# Minibinder mutations at the KH domain of ribosomal protein uS3

The target is the KH type-2 domain of small ribosomal subunit protein uS3 from Rickettsia bellii.

Target sequence: IRELVNKSFTQAQVSRILIERPSNKSIIININAKKPNIIIGKNGSEIDKLKKAIEKMTSLSEVYINIHEVR

Starting binder sequence: PSREERLLRRYAENMLASPSNIEYRIEGYLAETGESGVDVEEVMKKFRRRFRKLLRKADSAEEIKELLKKIKEVVKEAVEEWKEEN

Folding the sequences together gives this model.
Amino acid sequence: IRELVNKSFTQAQVSRILIERPSNKSIIININAKKPNIIIGKNGSEIDKLKKAIEKMTSLSEVYINIHEVR
Amino acid sequence: PSREERLLRRYAENMLASPSNIEYRIEGYLAETGESGVDVEEVMKKFRRRFRKLLRKADSAEEIKELLKKIKEVVKEAVEEWKEEN
Repeated sequence: IRELVNKSFTQAQVSRILIERPSNKSIIININAKKPNIIIGKNGSEIDKLKKAIEKMTSLSEVYINIHEVR
Repeated sequence: PSREERLLRRYAENMLASPSNIEYRIEGYLAETGESGVDVEEVMKKFRRRFRKLLRKADSAEEIKELLKKIKEVVKEAVEEWKEEN
């Protein structure tokens, strides 16, 4: 997951990726970035693609992504 | 509360705290419905109030997960409330 985010969004200047597992069916991904709009994309297009890629990679049904802007 | 509940509640609270996580959901909804002239900042305020109220009523991990599945419905309600005022 970390490699996917870092390779996909180099221009977003990601400083931290925190991954949590609330259960065996779910995963929470917290991304700190200076340019969150690059990860989000127009109308959420890029973050939706990321969510689907993680669902496929992990076979988990409950993927939760938060983006935090940093200075 | 269980660890699952605490982590999901923190996720939901963090989503509400950062405009980046709310704004795209609203903009995505407006793009899907073809609506224009909507003040996204004001809708975001209404979304936060509505969602936080529902989050406070959720007493379990399952209730929080059900609420998270309804984010789009809460966005719709926030947009409709804004439209009633404008």

Every structure and binding outcome described here is computed, and none is measured by experiment.

## Contacts along the target's strands

The first candidate combines E4V in binder helix 1 with N21V in helix 2, and prediction places it far below the starting design, which remains the reference. Binder V4 keeps the glutamate's contact with target P22. Binder V21, however, cannot make the asparagine's hydrogen bonds to target N66 and the I67 backbone. Helix 1 also loses the L7 and R10 contacts with target E20 and the L8 contact with target P22. The missing hydrogen bonds are a plausible cause, although neither mutation is tested alone.

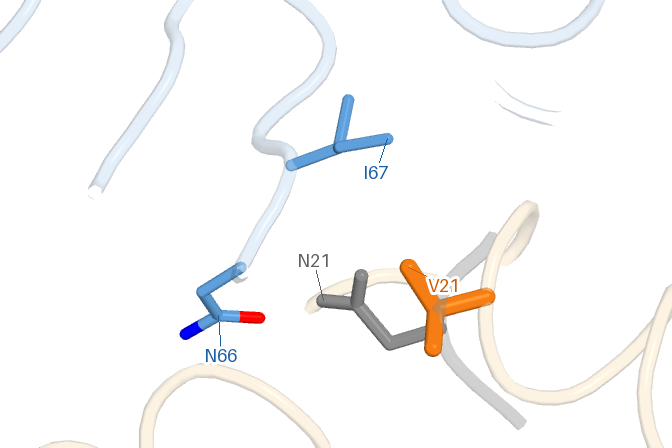
Binder mutation N21V, with the old side chain in gray, the new one in orange and target N66 and I67 in blue. Dashes in these pictures mark polar contacts in a single prediction; only those that persist from model to model count as bonds in the text.

The L8Y variant is predicted to bind worse than the reference. Binder L8, in helix 1, rests against target P22 and Y64. Tyrosine keeps both partners and adds a hydrogen bond to target S26, but binder N14 loses target H68, and binder K65 comes near the like charge of target K25. The larger ring may shift the binder enough to outweigh the new bond.

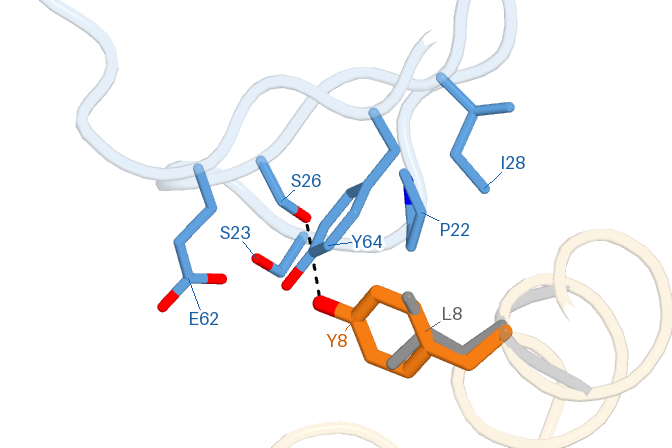
Binder mutation L8Y among target P22, S23, S26, I28, E62 and Y64.

N21L is a predicted setback. Leucine is close to asparagine in size and still meets target N66, but it lacks the amide that bonds to that residue and the I67 backbone. Binder L7, L8 and Y11 also lose some packing. This single mutation suggests that the target strand prefers a hydrogen-bonding partner here.

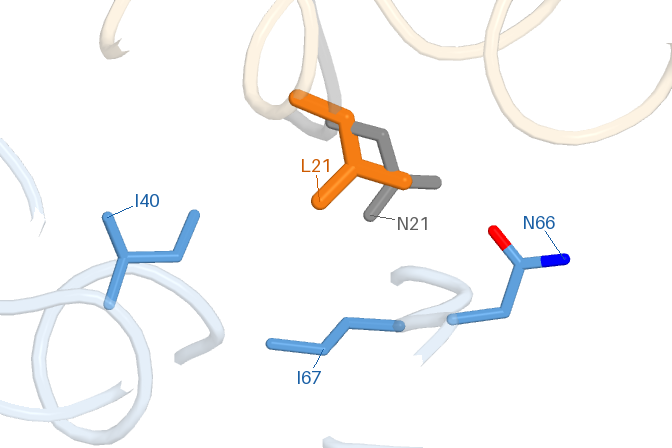
Binder mutation N21L beside target I40, N66 and I67.

Modelling places R10K level with the reference, and it is not carried forward. Either side chain reaches from helix 1 to form a salt bridge with target E20, so a positive charge may be sufficient. Nearby, binder L7 loses target E20, while target E62 gains packing from binder K65 and a like-charged neighbor in binder E4.

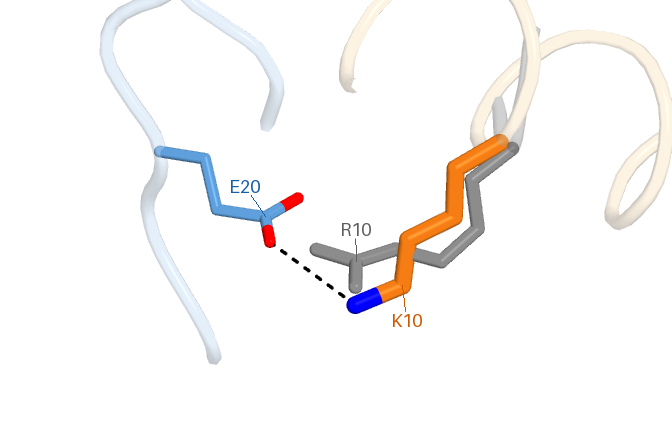
Binder mutation R10K beside target E20.

The variant carrying Y11V and N14L is expected to bind far worse. In the reference, binder Y11 lies across target I28, Y64, I65 and N66, with a backbone hydrogen bond to N66, while binder N14 meets target H68. The candidate cannot be placed reliably on the target, so its contacts are unknown. Removing the broad aromatic surface from helix 1 is a reasonable explanation, though N14L may contribute.

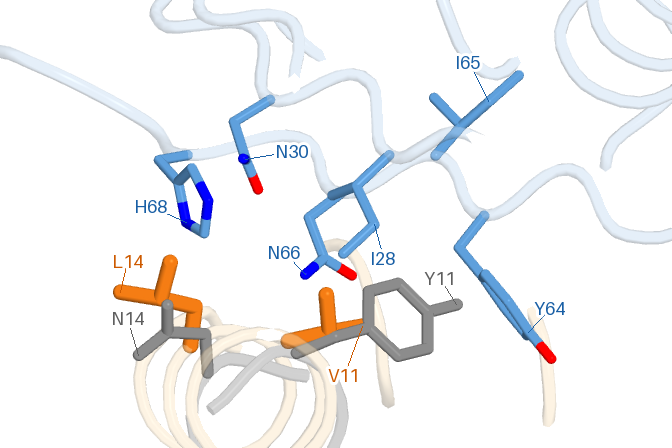
Binder mutations Y11V and N14L with target I28, N30, Y64, I65, N66 and H68.

## The target's N43 loop and the face of binder helix 1

G28K is predicted to be a slight improvement and becomes the reference. Glycine at this helix 2 position only grazes target N43. Lysine extends along that loop residue and forms a salt bridge with D48 in a target helix. Its length and charge appear to recruit an acidic group that glycine cannot reach.

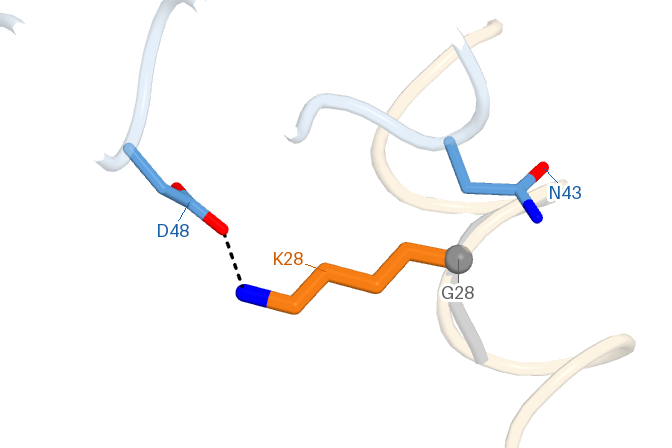
Binder mutation G28K beside target N43 and D48.

Prediction puts the helix 1 pair E4R and Y11K far below this new reference. No dependable bound arrangement emerges, leaving open what becomes of the contacts with target P22 and the surface around target Y64. A flexible, charged lysine is probably a poor substitute for the tyrosine ring, but its effect cannot be separated from that of E4R.

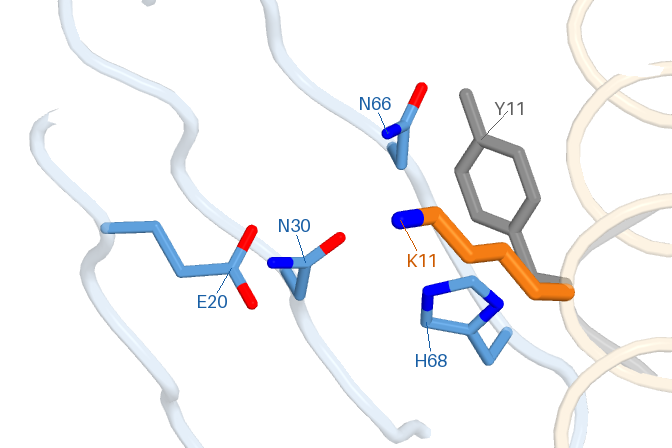
Binder mutation Y11K, with the old binder laid onto the new pose, near target E20, N30, N66 and H68.

The N14D variant binds better in the model and takes over as the reference, retaining G28K. Aspartate sits against target H68 just as asparagine does, so the contacts do not explain the gain. A negative charge may suit the neighboring histidine, although no new salt bridge or hydrogen bond appears.

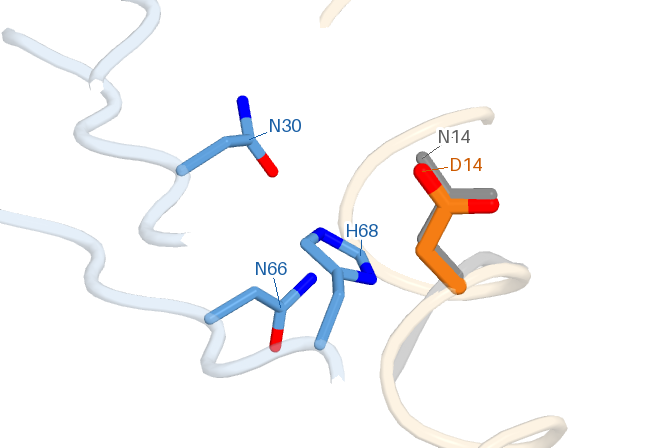
Binder mutation N14D with target N30, N66 and H68.

E27Y is computed to make little difference and is set aside. Both glutamate and tyrosine at this helix 2 position only brush target N43, and binder K28 loses its packing against that residue. The ring apparently finds no useful surface to cover.

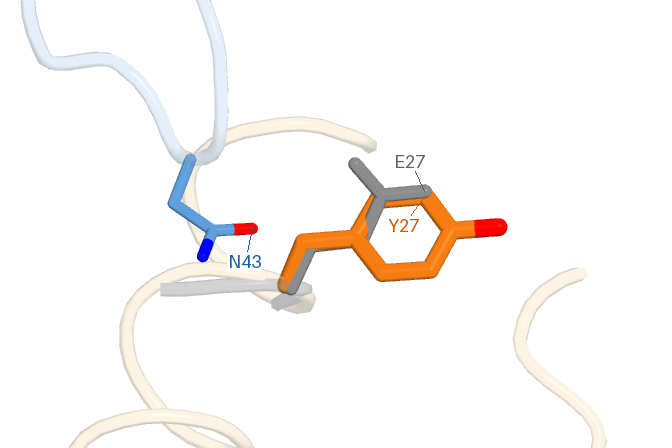
Binder mutation E27Y beside target N43.

Modelling places E27D level with the reference, which stays unchanged. The shorter acid remains at the fringe of target N43, and binder K28 again loses its contact there. Similar results for an aromatic and an acidic replacement suggest that position 27 contributes little directly.

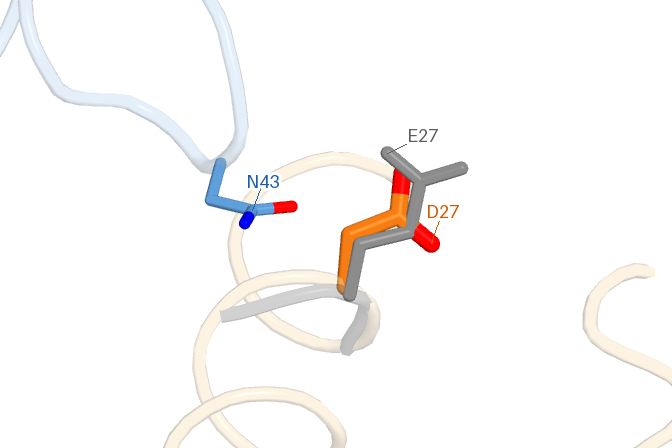
Binder mutation E27D beside target N43.

The variant combining S18A and K28Y is predicted to bind far worse. Binder loop position 18 makes only glancing contact in both this reference and the candidate. Binder Y28 still lies against target N43 but cannot form the salt bridge to target D48, and binder L7 loses target E20. The lost charge pair probably matters, but its introduction brings only a slight gain, so the ring's bulk or S18A may add to the damage.

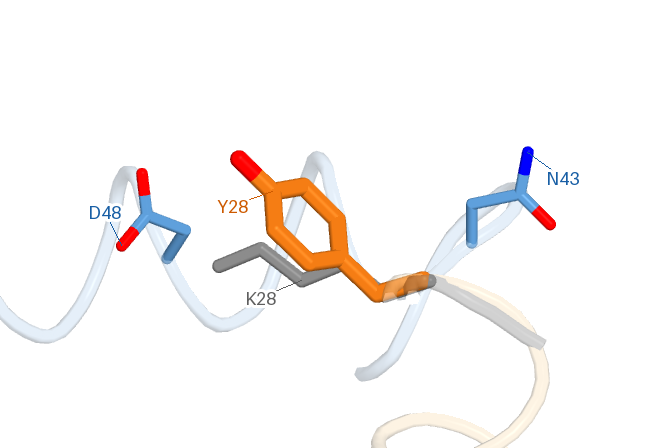
Binder mutation K28Y beside target N43 and D48.

S20K with A31S is a slight predicted improvement, and both join the reference. In helix 2, binder S20 barely reaches target P36, I40 and E69, whereas lysine lies against target P36 and hydrogen bonds to target N37. The hydroxyl of binder S31 turns a marginal approach to target N43 into a hydrogen bond. Both supply polar partners for target amides, and either could account for the gain.

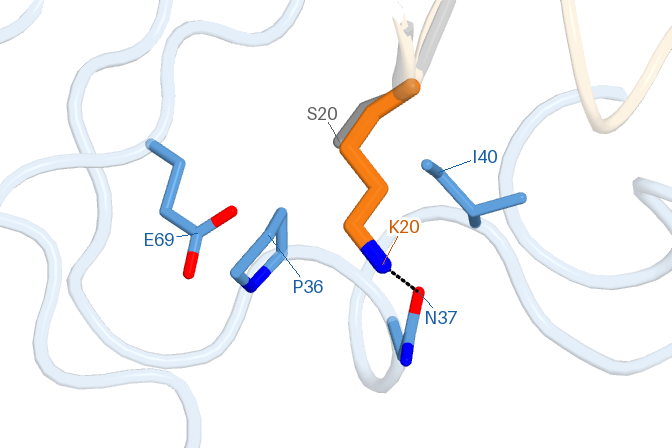
Binder mutation S20K among target P36, N37, I40 and E69.

## The target's P22 loop and neighboring strands

Prediction ranks E4F with Y11W far below the reference. Binder F4 keeps target P22 and adds target S23, while binder W11 retains the tyrosine's partners and backbone hydrogen bond. Only the contact between binder L8 and target P22 disappears, which hardly explains so large a drop. The bulkier rings may disturb the seating of helix 1, but neither can be singled out.

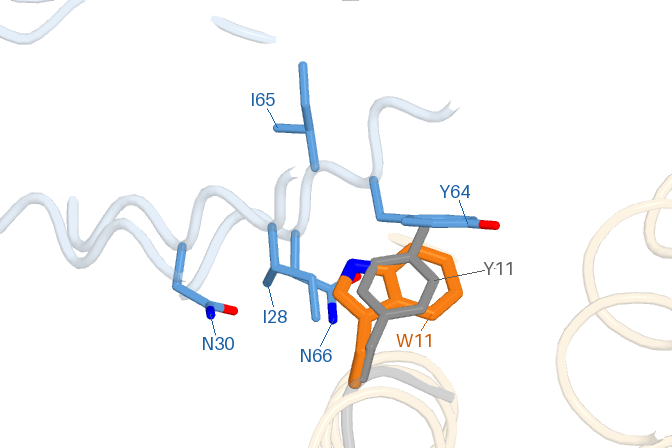
Binder mutation Y11W with target I28, N30, Y64, I65 and N66.

The R3E variant is expected to bind worse. Binder R3, near the start of helix 1, donates a hydrogen bond to the backbone of target R21. Glutamate cannot serve as that donor and makes no lasting contact with the target.

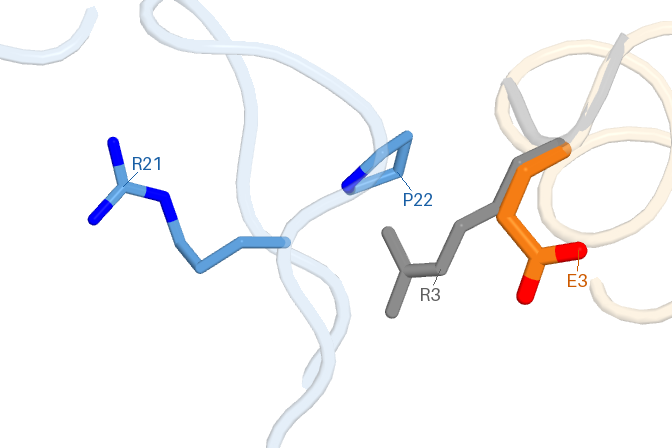
Binder mutation R3E beside target R21 and P22.

R3M is predicted to be roughly neutral and is not kept. Methionine also gives up the backbone bond without finding another partner, and binder K20 loses its hydrogen bond to target N37. The R3 bond therefore looks dispensable. The penalty for glutamate more likely reflects its negative charge, although the contacts reveal no specific repulsion.

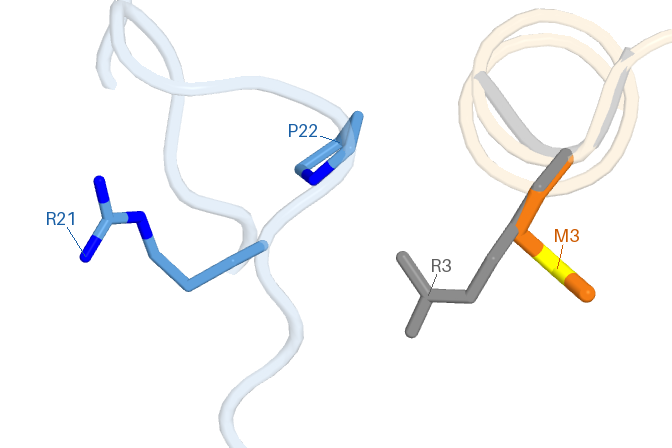
Binder mutation R3M beside target R21 and P22.

Modelling places S18N with E27D above the reference, and both are carried forward. Binder S18, which in this reference bonds to the backbone of target I67, gives way to an asparagine that only skims target I67, H68 and E69. Binder D27 stays marginal to target N43, and binder K20 loses its bond to target N37. These contacts do not account for the gain. The neutral result for E27D alone points toward S18N, though that comparison uses an earlier reference.

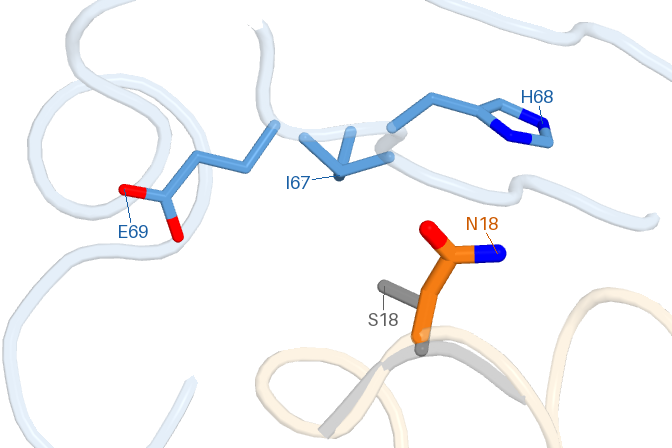
Binder mutation S18N with target I67, H68 and E69.

The variant pairing L8F with N21K is computed to bind far worse. Binder F8 adds target I28 to its contacts with P22 and Y64. Binder K21 hydrogen bonds to target N66 and the I67 backbone, and binder D14 also bonds to target N66. However, binder Y11 loses target I28 and I65, and binder R3 loses its bond to target R21. The larger side chains may gain their contacts by displacing the tyrosine.

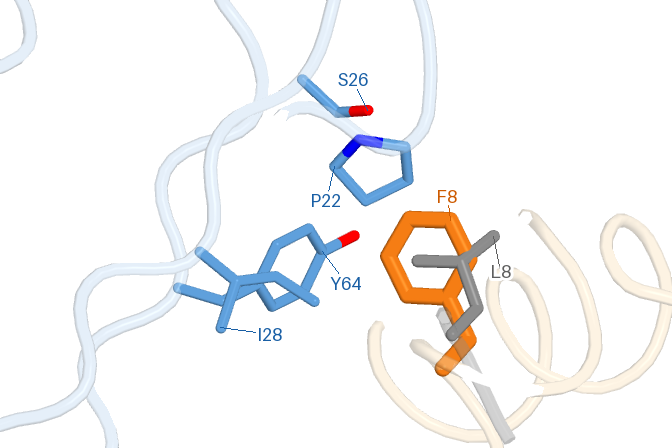
Binder mutation L8F, from the candidate with N21K, among target P22, S26, I28 and Y64.

L8F with N21V is a large predicted setback. Binder F8 again reaches target I28, while binder V21 loses the hydrogen bond to the target I67 backbone and scarcely meets that strand. Binder Y11 parts from target I65, and binder K20 from target P36. Both crowding at position 8 and the lost polar contact may contribute, and the reference stands.

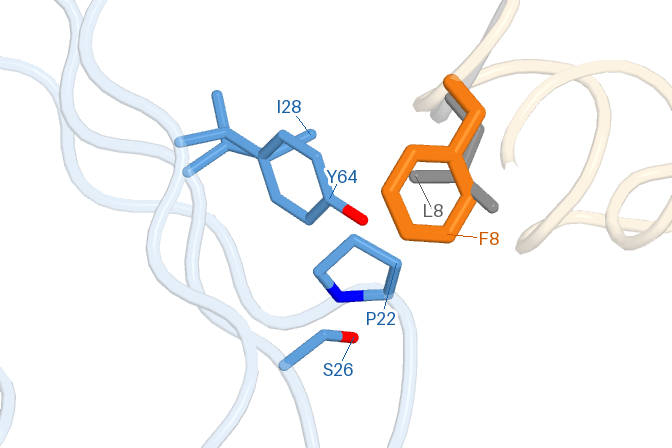
Binder mutation L8F, from the candidate with N21V, among target P22, S26, I28 and Y64.

## The assembled interface

The best design overall is the candidate that adds S18N and E27D to the retained G28K, N14D, S20K and A31S. It is predicted to bind far better than the starting design, with a confidently modelled interface.

Final binder sequence: PSREERLLRRYAEDMLANPKNIEYRIDKYLSETGESGVDVEEVMKKFRRRFRKLLRKADSAEEIKELLKKIKEVVKEAVEEWKEEN

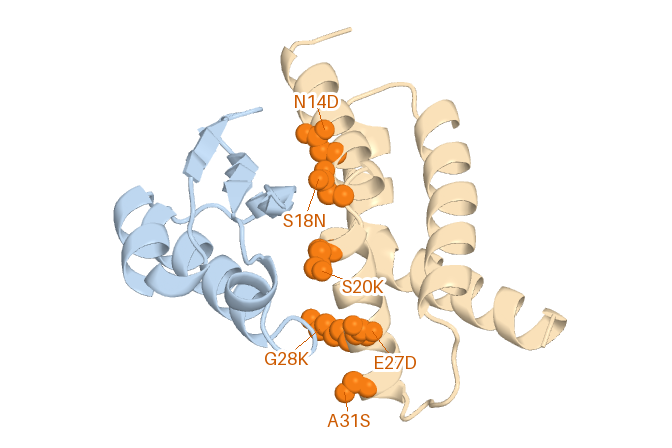
The final complex, with the target in pale blue, the binder in pale orange and the side chains that differ from the start as orange spheres.

The predictions favor a binder that preserves its fit along the target's strands. In helix 1, this means Y11 across target I28 and Y64 to N66, leucine at position 8 against target P22 and Y64, and arginine or lysine at position 10 opposite target E20. In helix 2, asparagine at position 21 offers a compact hydrogen-bonding partner for the target I67 backbone. Other contacts persist without being tested by mutation: binder L7 with target E20 and P22, binder Y24 with target I40, G44 and I47, binder K65 with target E62, and binder L68 with target Y64.

The predicted gains come from polar side chains around this center. Aspartate at binder position 14 beside target H68 and lysine at position 28 opposite target D48 each have support from a single mutation. Support from paired mutations extends to binder N18, to binder S31 bonding with target N43, and to binder K20, which in the final model lies against target P36 and N37 and forms a salt bridge with target E69. Binder position 27 tolerates each side chain tried.

The predictions disfavor glutamate at binder position 3, tyrosine at 8 and leucine at 21. More broadly, every candidate that replaces binder E4, Y11, N21 or K28, or puts an aromatic ring at position 8, fares worse, although most carry a second mutation that may share the blame. The favored approach is to keep the size and chemistry of the central residues and add polar or charged partners at the rim.